# Nanobody variants against an addiction module component from Cytophagales

The binder covered a largely helical surface of its target, an addiction module component from Cytophagales. This surface combined an exposed tryptophan, a patch of small residues and several acidic side chains, with a short loop connecting two of the helices. The binder was a 126-residue nanobody, numbered here sequentially rather than by an antibody scheme. All structures and binding effects were computed, not measured.

Target sequence: MSAEKMEQALINAKDKLTKLNIEEQLVSEIEWCLGSYTHDHNPAGLYEKGEQAKTALESYKKDNPRKVSKKLLDDLSKALKAQ

Starting binder sequence: EVQLVESGGGLVQPGGSLRLSCAASGFTFDEYFMYWVRQAPGKGLEWVATISRDGDSKYYVDSVKGRFTISRDNAKKSLYLQMNSLRAEDTAVYYCARTNFSDFSGTSKEALFGYRGQGTLVTVSS

In the starting model, the binder's CDR3 loop gathered around target Trp32, and its framework residue Trp47 lay against target Pro43, Ala44 and Tyr47. CDR1 and CDR2 met target Glu48 and Glu51. Each variant was built on, and compared with, the current lead, meaning the best design up to that point.

## Leu112Phe

When Leu112Phe was introduced into the starting design, predicted binding improved. In CDR3, the leucine had touched target Trp32 and Ala44; phenylalanine kept both and reached Cys33 and Gly45, probably filling the space over these small residues more completely. Binder Gly106 and Thr107 also gained backbone hydrogen bonds to target Trp32 and Ser36, respectively. The mutation was carried forward.

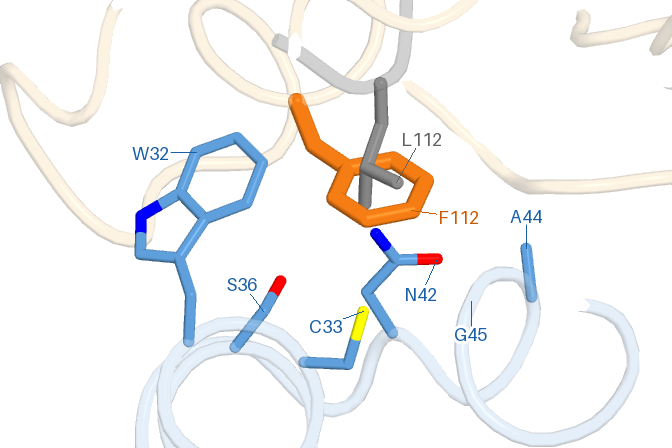
Leu112Phe, with the old side chain in gray, the new one in orange, and target residues including Trp32, Cys33, Ala44 and Gly45 in blue. Here and below, any dashes link polar atoms that lie close in one sampled model; the text follows the consensus of the predictions, so the two can differ.

## Thr107Gln

Thr107Gln made essentially no difference to modelled binding. The CDR3 threonine had rested on target Gly35 and Ser36, with a backbone hydrogen bond to the latter. Glutamine added contact with target Trp32 but lost that bond, and binder Lys109 lost one to the backbone of target Asp40. The gains and losses may have cancelled, and threonine was retained.

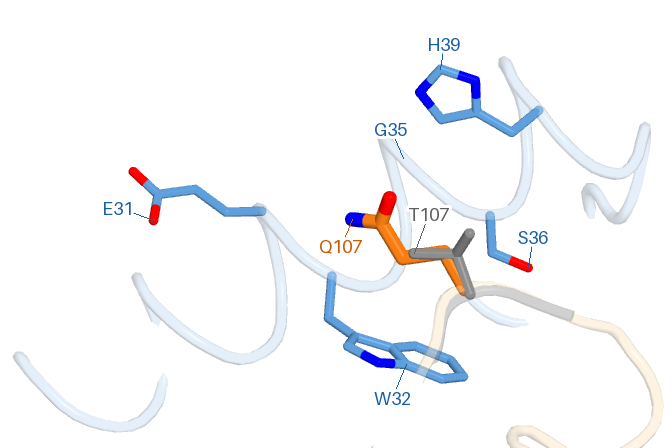
Thr107Gln beside target Trp32, Gly35, Ser36 and His39.

## Phe33Met

Phe33Met ranked far below the current lead in predicted binding. The CDR1 phenylalanine had lain against target Glu48 and Glu51, whereas the variant could not be placed reliably on the target. A flat ring may cover the aliphatic parts of these glutamates better than a flexible chain.

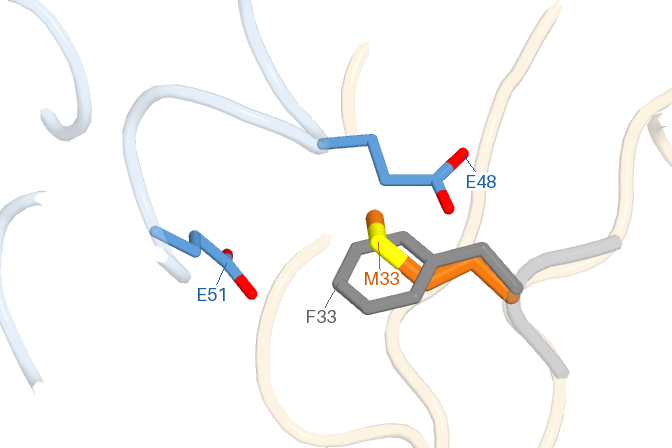
Phe33Met with target Glu48 and Glu51.

## Arg53Tyr/Tyr59Leu/Lys109Arg

Arg53Tyr/Tyr59Leu/Lys109Arg was predicted to reduce affinity sharply. In CDR2, Arg53 had only grazed target Gln52, while Tyr59 had contacted target Tyr47, Leu80 and Gln83 and hydrogen-bonded to Glu51. Lys109, in CDR3, had engaged the target loop at Asp40 and Asn42. No dependable complex emerged, and the loss could not be assigned to any one mutation.

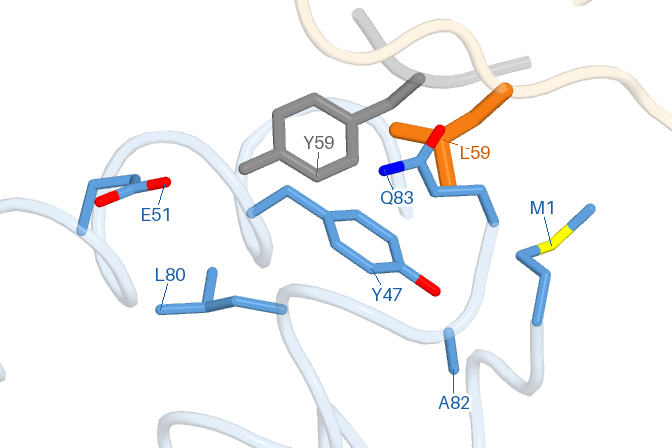
Tyr59Leu near target Tyr47, Glu51, Leu80 and Gln83.

## Arg53Gln/Phe104Trp/Thr107Gln

The Arg53Gln/Phe104Trp/Thr107Gln variant performed far worse than the current lead in the calculations. In CDR3, Phe104 had sat against target Ser28, Glu29 and Trp32; the variant's contacts could not be established. Since Thr107Gln alone had been neutral, the cause presumably lay in the bulkier tryptophan, the change at peripheral position 53, or the combination.

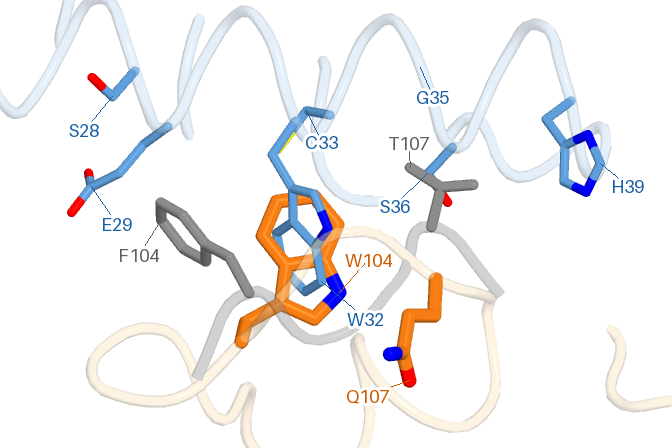
Thr107Gln and Phe104Trp, laid onto the earlier design's pose, with target Ser28, Glu29, Trp32, Gly35 and Ser36.

## Tyr59Asn

With Tyr59Asn, the binder was expected to hold the target much less firmly. The tyrosine had spanned target Tyr47, Glu51, Leu80 and Gln83, and without it the binding mode was uncertain. Asparagine can form hydrogen bonds, but was probably too short to replace either the ring's packing or the bond to target Glu51.

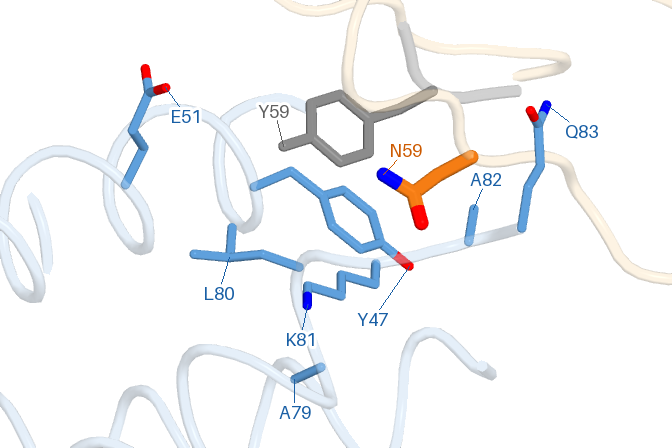
Tyr59Asn with target Tyr47, Glu51 and Ala79 through Gln83.

## Tyr59Val

When Tyr59Val was introduced, predicted binding was greatly weakened, and no reliable arrangement of the complex was found. Valine is hydrophobic, but lacks both the tyrosine's reach toward target Tyr47 and Leu80 and its hydroxyl for Glu51. Taken with the asparagine result, this suggested that a small side chain, polar or not, was insufficient here.

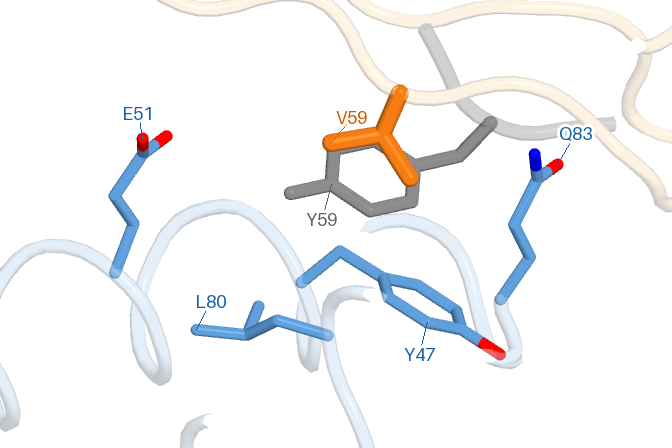
Tyr59Val facing target Tyr47, Glu51, Leu80 and Gln83.

## Tyr35Ile

Tyr35Ile made the nanobody bind far worse in the model. This CDR1 tyrosine had touched target Ala44 and hydrogen-bonded to Glu48. The variant gave no trustworthy contacts, but a short, branched side chain with no polar group could not supply that bond, which plausibly contributed.

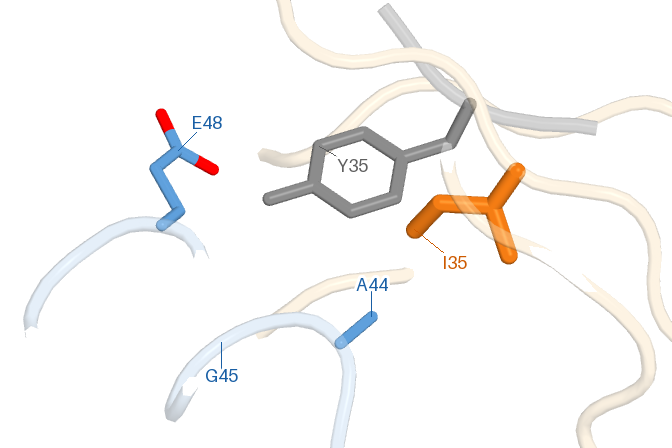
Tyr35Ile near target Ala44, Gly45 and Glu48.

## Phe104Met

Phe104Met outperformed the current lead by a wide margin in predicted binding. Methionine kept the packing against target Ser28, Glu29 and Trp32 and added a backbone hydrogen bond to Trp32. Elsewhere, binder Lys65 gained a hydrogen bond to target Gln83 and binder Phe101 reached target Glu48, although binder Thr107 lost its packing against target Ser36. The flexible side chain may have let CDR3 settle better along the helix. This variant, which also carried Leu112Phe, became the current lead.

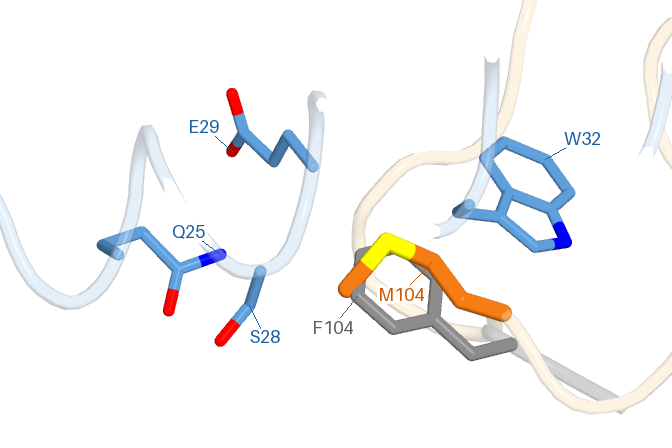
Phe104Met with target Gln25, Ser28, Glu29 and Trp32.

## Tyr59Arg/Ser108Asp/Phe112Tyr

Tyr59Arg/Ser108Asp/Phe112Tyr was computed to be a strongly affinity-reducing change, with no well-defined complex. It removed the tyrosine bonded to target Glu51, put a negative charge where CDR3 had skimmed target Ser36 and Asp40, and added a hydroxyl to the ring lying on target Trp32, Cys33 and Gly45. Any of these could have been costly.

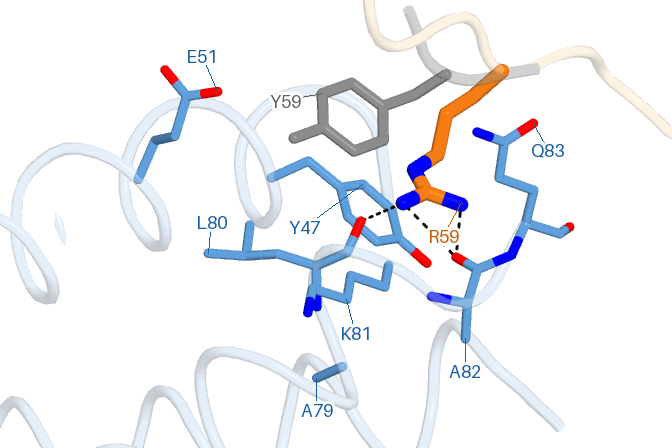
Tyr59Arg beside target Tyr47, Glu51 and Ala79 through Gln83.

## Tyr35Phe/Tyr59Val/Gly106Pro

Against the target, Tyr35Phe/Tyr59Val/Gly106Pro was predicted to perform far worse than the current lead. The original residues had hydrogen-bonded to target Glu48, Glu51 and Trp32, respectively, the last through the CDR3 backbone. The variant's placement was unresolved. Because Tyr59Val alone had already been very damaging, little could be inferred about the other two mutations.

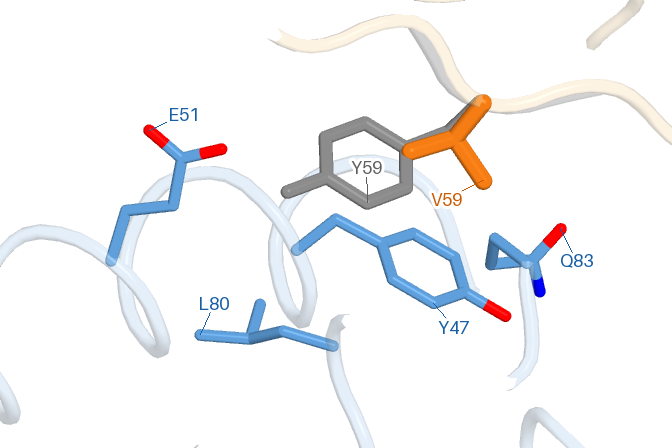
Tyr59Val, laid onto the earlier design's pose, with target Tyr47, Glu51, Leu80 and Gln83.

## Phe33Thr

With Phe33Thr, the modelled binder held the target much less firmly and adopted no convincing orientation. A small polar residue might seem suited to target Glu48 and Glu51, yet threonine, like methionine, failed to replace the ring that had rested on them. Shape therefore seemed more important here than polarity.

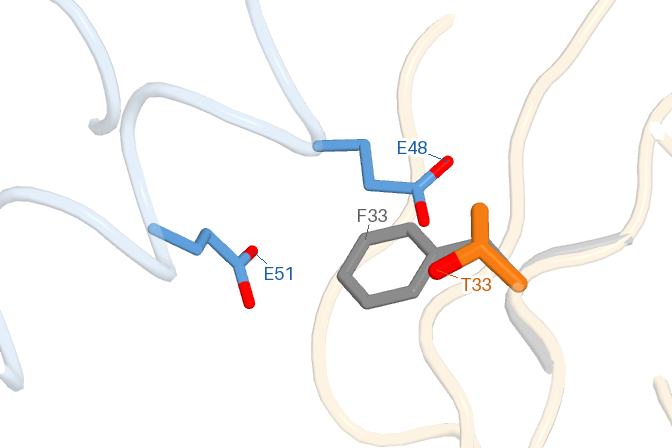
Phe33Thr, superimposed on the earlier design's pose, with target Glu48 and Glu51.

## Thr99Gln

Introducing Thr99Gln weakened predicted binding. At this CDR3 position, both side chains made only marginal contact with target Glu48. The losses lay elsewhere: the hydrogen bond from binder Lys65 to target Gln83, and the packing of binder Phe101 and Phe112 against target Glu48 and Cys33, respectively. The longer side chain may have shifted how the binder sat.

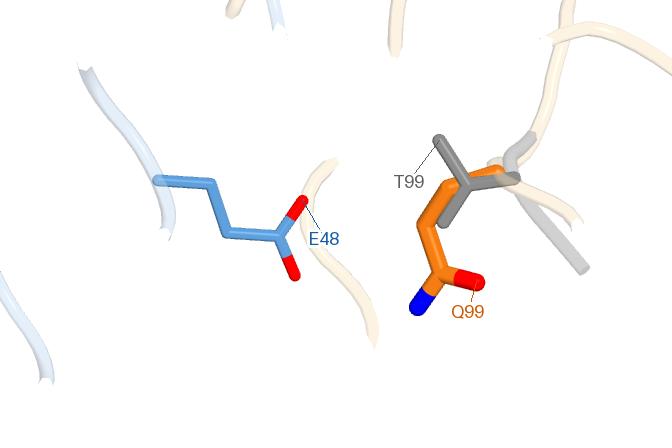
Thr99Gln next to target Glu48.

## Phe101Ala

Phe101Ala made computed binding far worse. This CDR3 ring had bridged two target helices, touching Glu29, Trp32 and Cys33 on one and Glu48 and Lys49 on the other. A methyl group could hardly span that space, which likely explained why the variant found no clear position on the target.

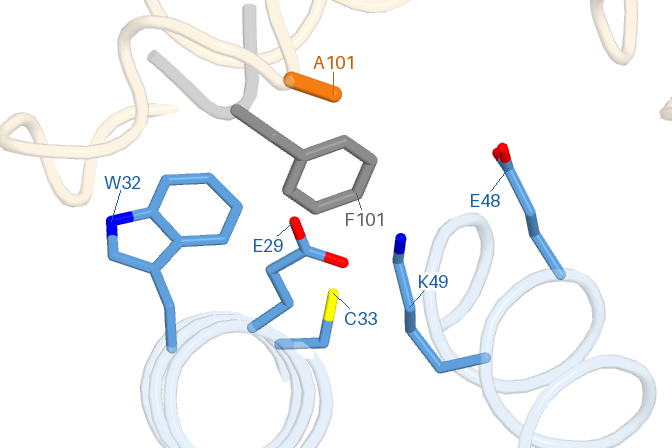
Phe101Ala among target Glu29, Trp32, Cys33, Glu48 and Lys49.

## Thr50Ser/Thr99Asp/Ser108Gly

Thr50Ser/Thr99Asp/Ser108Gly fell far short of the current lead in the predictions and yielded no credible complex. Thr50 in CDR2 had only brushed target Ala44, and binder Thr99 and Ser108 were similarly peripheral, so the contacts did not explain the result. Repulsion between binder Asp99 and target Glu48, or a loop loosened by glycine, remained possibilities.

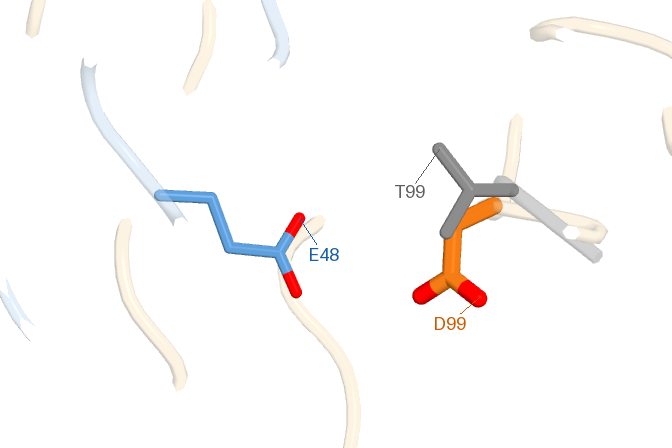
Thr99Asp, laid onto the earlier design's pose, with target Glu48.

## Thr50Ser/Thr107Tyr/Lys109Thr

Thr50Ser/Thr107Tyr/Lys109Thr was predicted to enhance affinity. Binder Tyr107 kept the contact with target Gly35 and the backbone hydrogen bond to Ser36, while extending to Trp32 and His39. Binder Thr109 kept its main-chain bond to target Asp40 and hydrogen-bonded to that residue's side chain, where lysine had bonded to its backbone. Packing of position 109 against target Asp40 was lost, as was that of binder Phe113 against target Asn42. Binder Ser50, like threonine, scarcely met target Ala44. The added aromatic surface may have helped, but no mutation was tested alone. All three were kept.

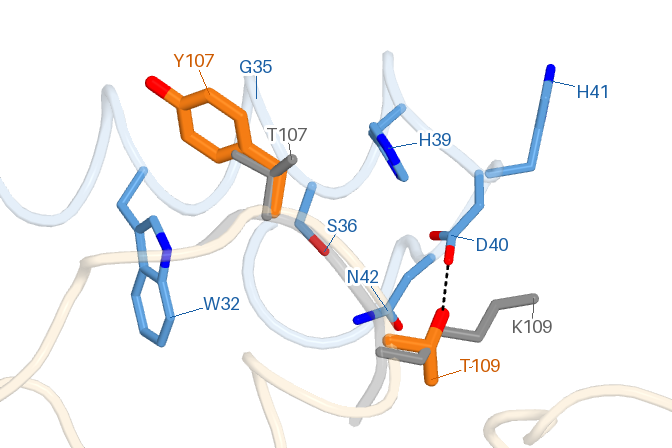
Thr107Tyr and Lys109Thr with target Trp32, Gly35, Ser36, His39, Asp40 and Asn42.

## Final design and target preferences

The best design of the series carried Thr50Ser/Phe104Met/Thr107Tyr/Lys109Thr/Leu112Phe. Its predicted binding was far better than that of the starting design, and its interface was modelled with confidence.

Final binder sequence: EVQLVESGGGLVQPGGSLRLSCAASGFTFDEYFMYWVRQAPGKGLEWVASISRDGDSKYYVDSVKGRFTISRDNAKKSLYLQMNSLRAEDTAVYYCARTNFSDMSGYSTEAFFGYRGQGTLVTVSS

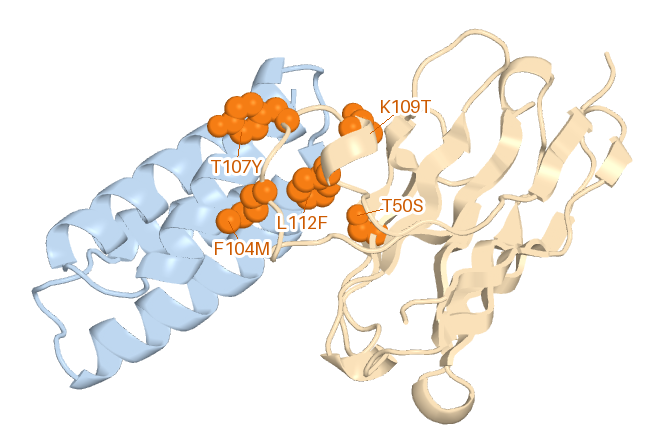
The final complex, with the target in pale blue, the binder in pale orange and the side chains that differ from the start as orange spheres.

The predictions favored aromatic residues along the target helix bearing Glu48 and Glu51: binder Phe33 for packing, Tyr35 and Tyr59 for packing combined with hydrogen bonds, and Phe101 to bridge to the neighboring helix. Around target Trp32, they favored phenylalanine over leucine at binder position 112, but flexible methionine over phenylalanine at 104. Binder Tyr107 near target His39 and Thr109 at target Asp40 were favored as a set with Ser50.

The changes to avoid were non-aromatic replacements at binder positions 33, 35, 59 and 101, where every one tried brought a large predicted loss, and glutamine in place of the compact Thr99. Acidic residues near target Asp40 or Glu48 were also suspect, although they were examined only alongside other mutations.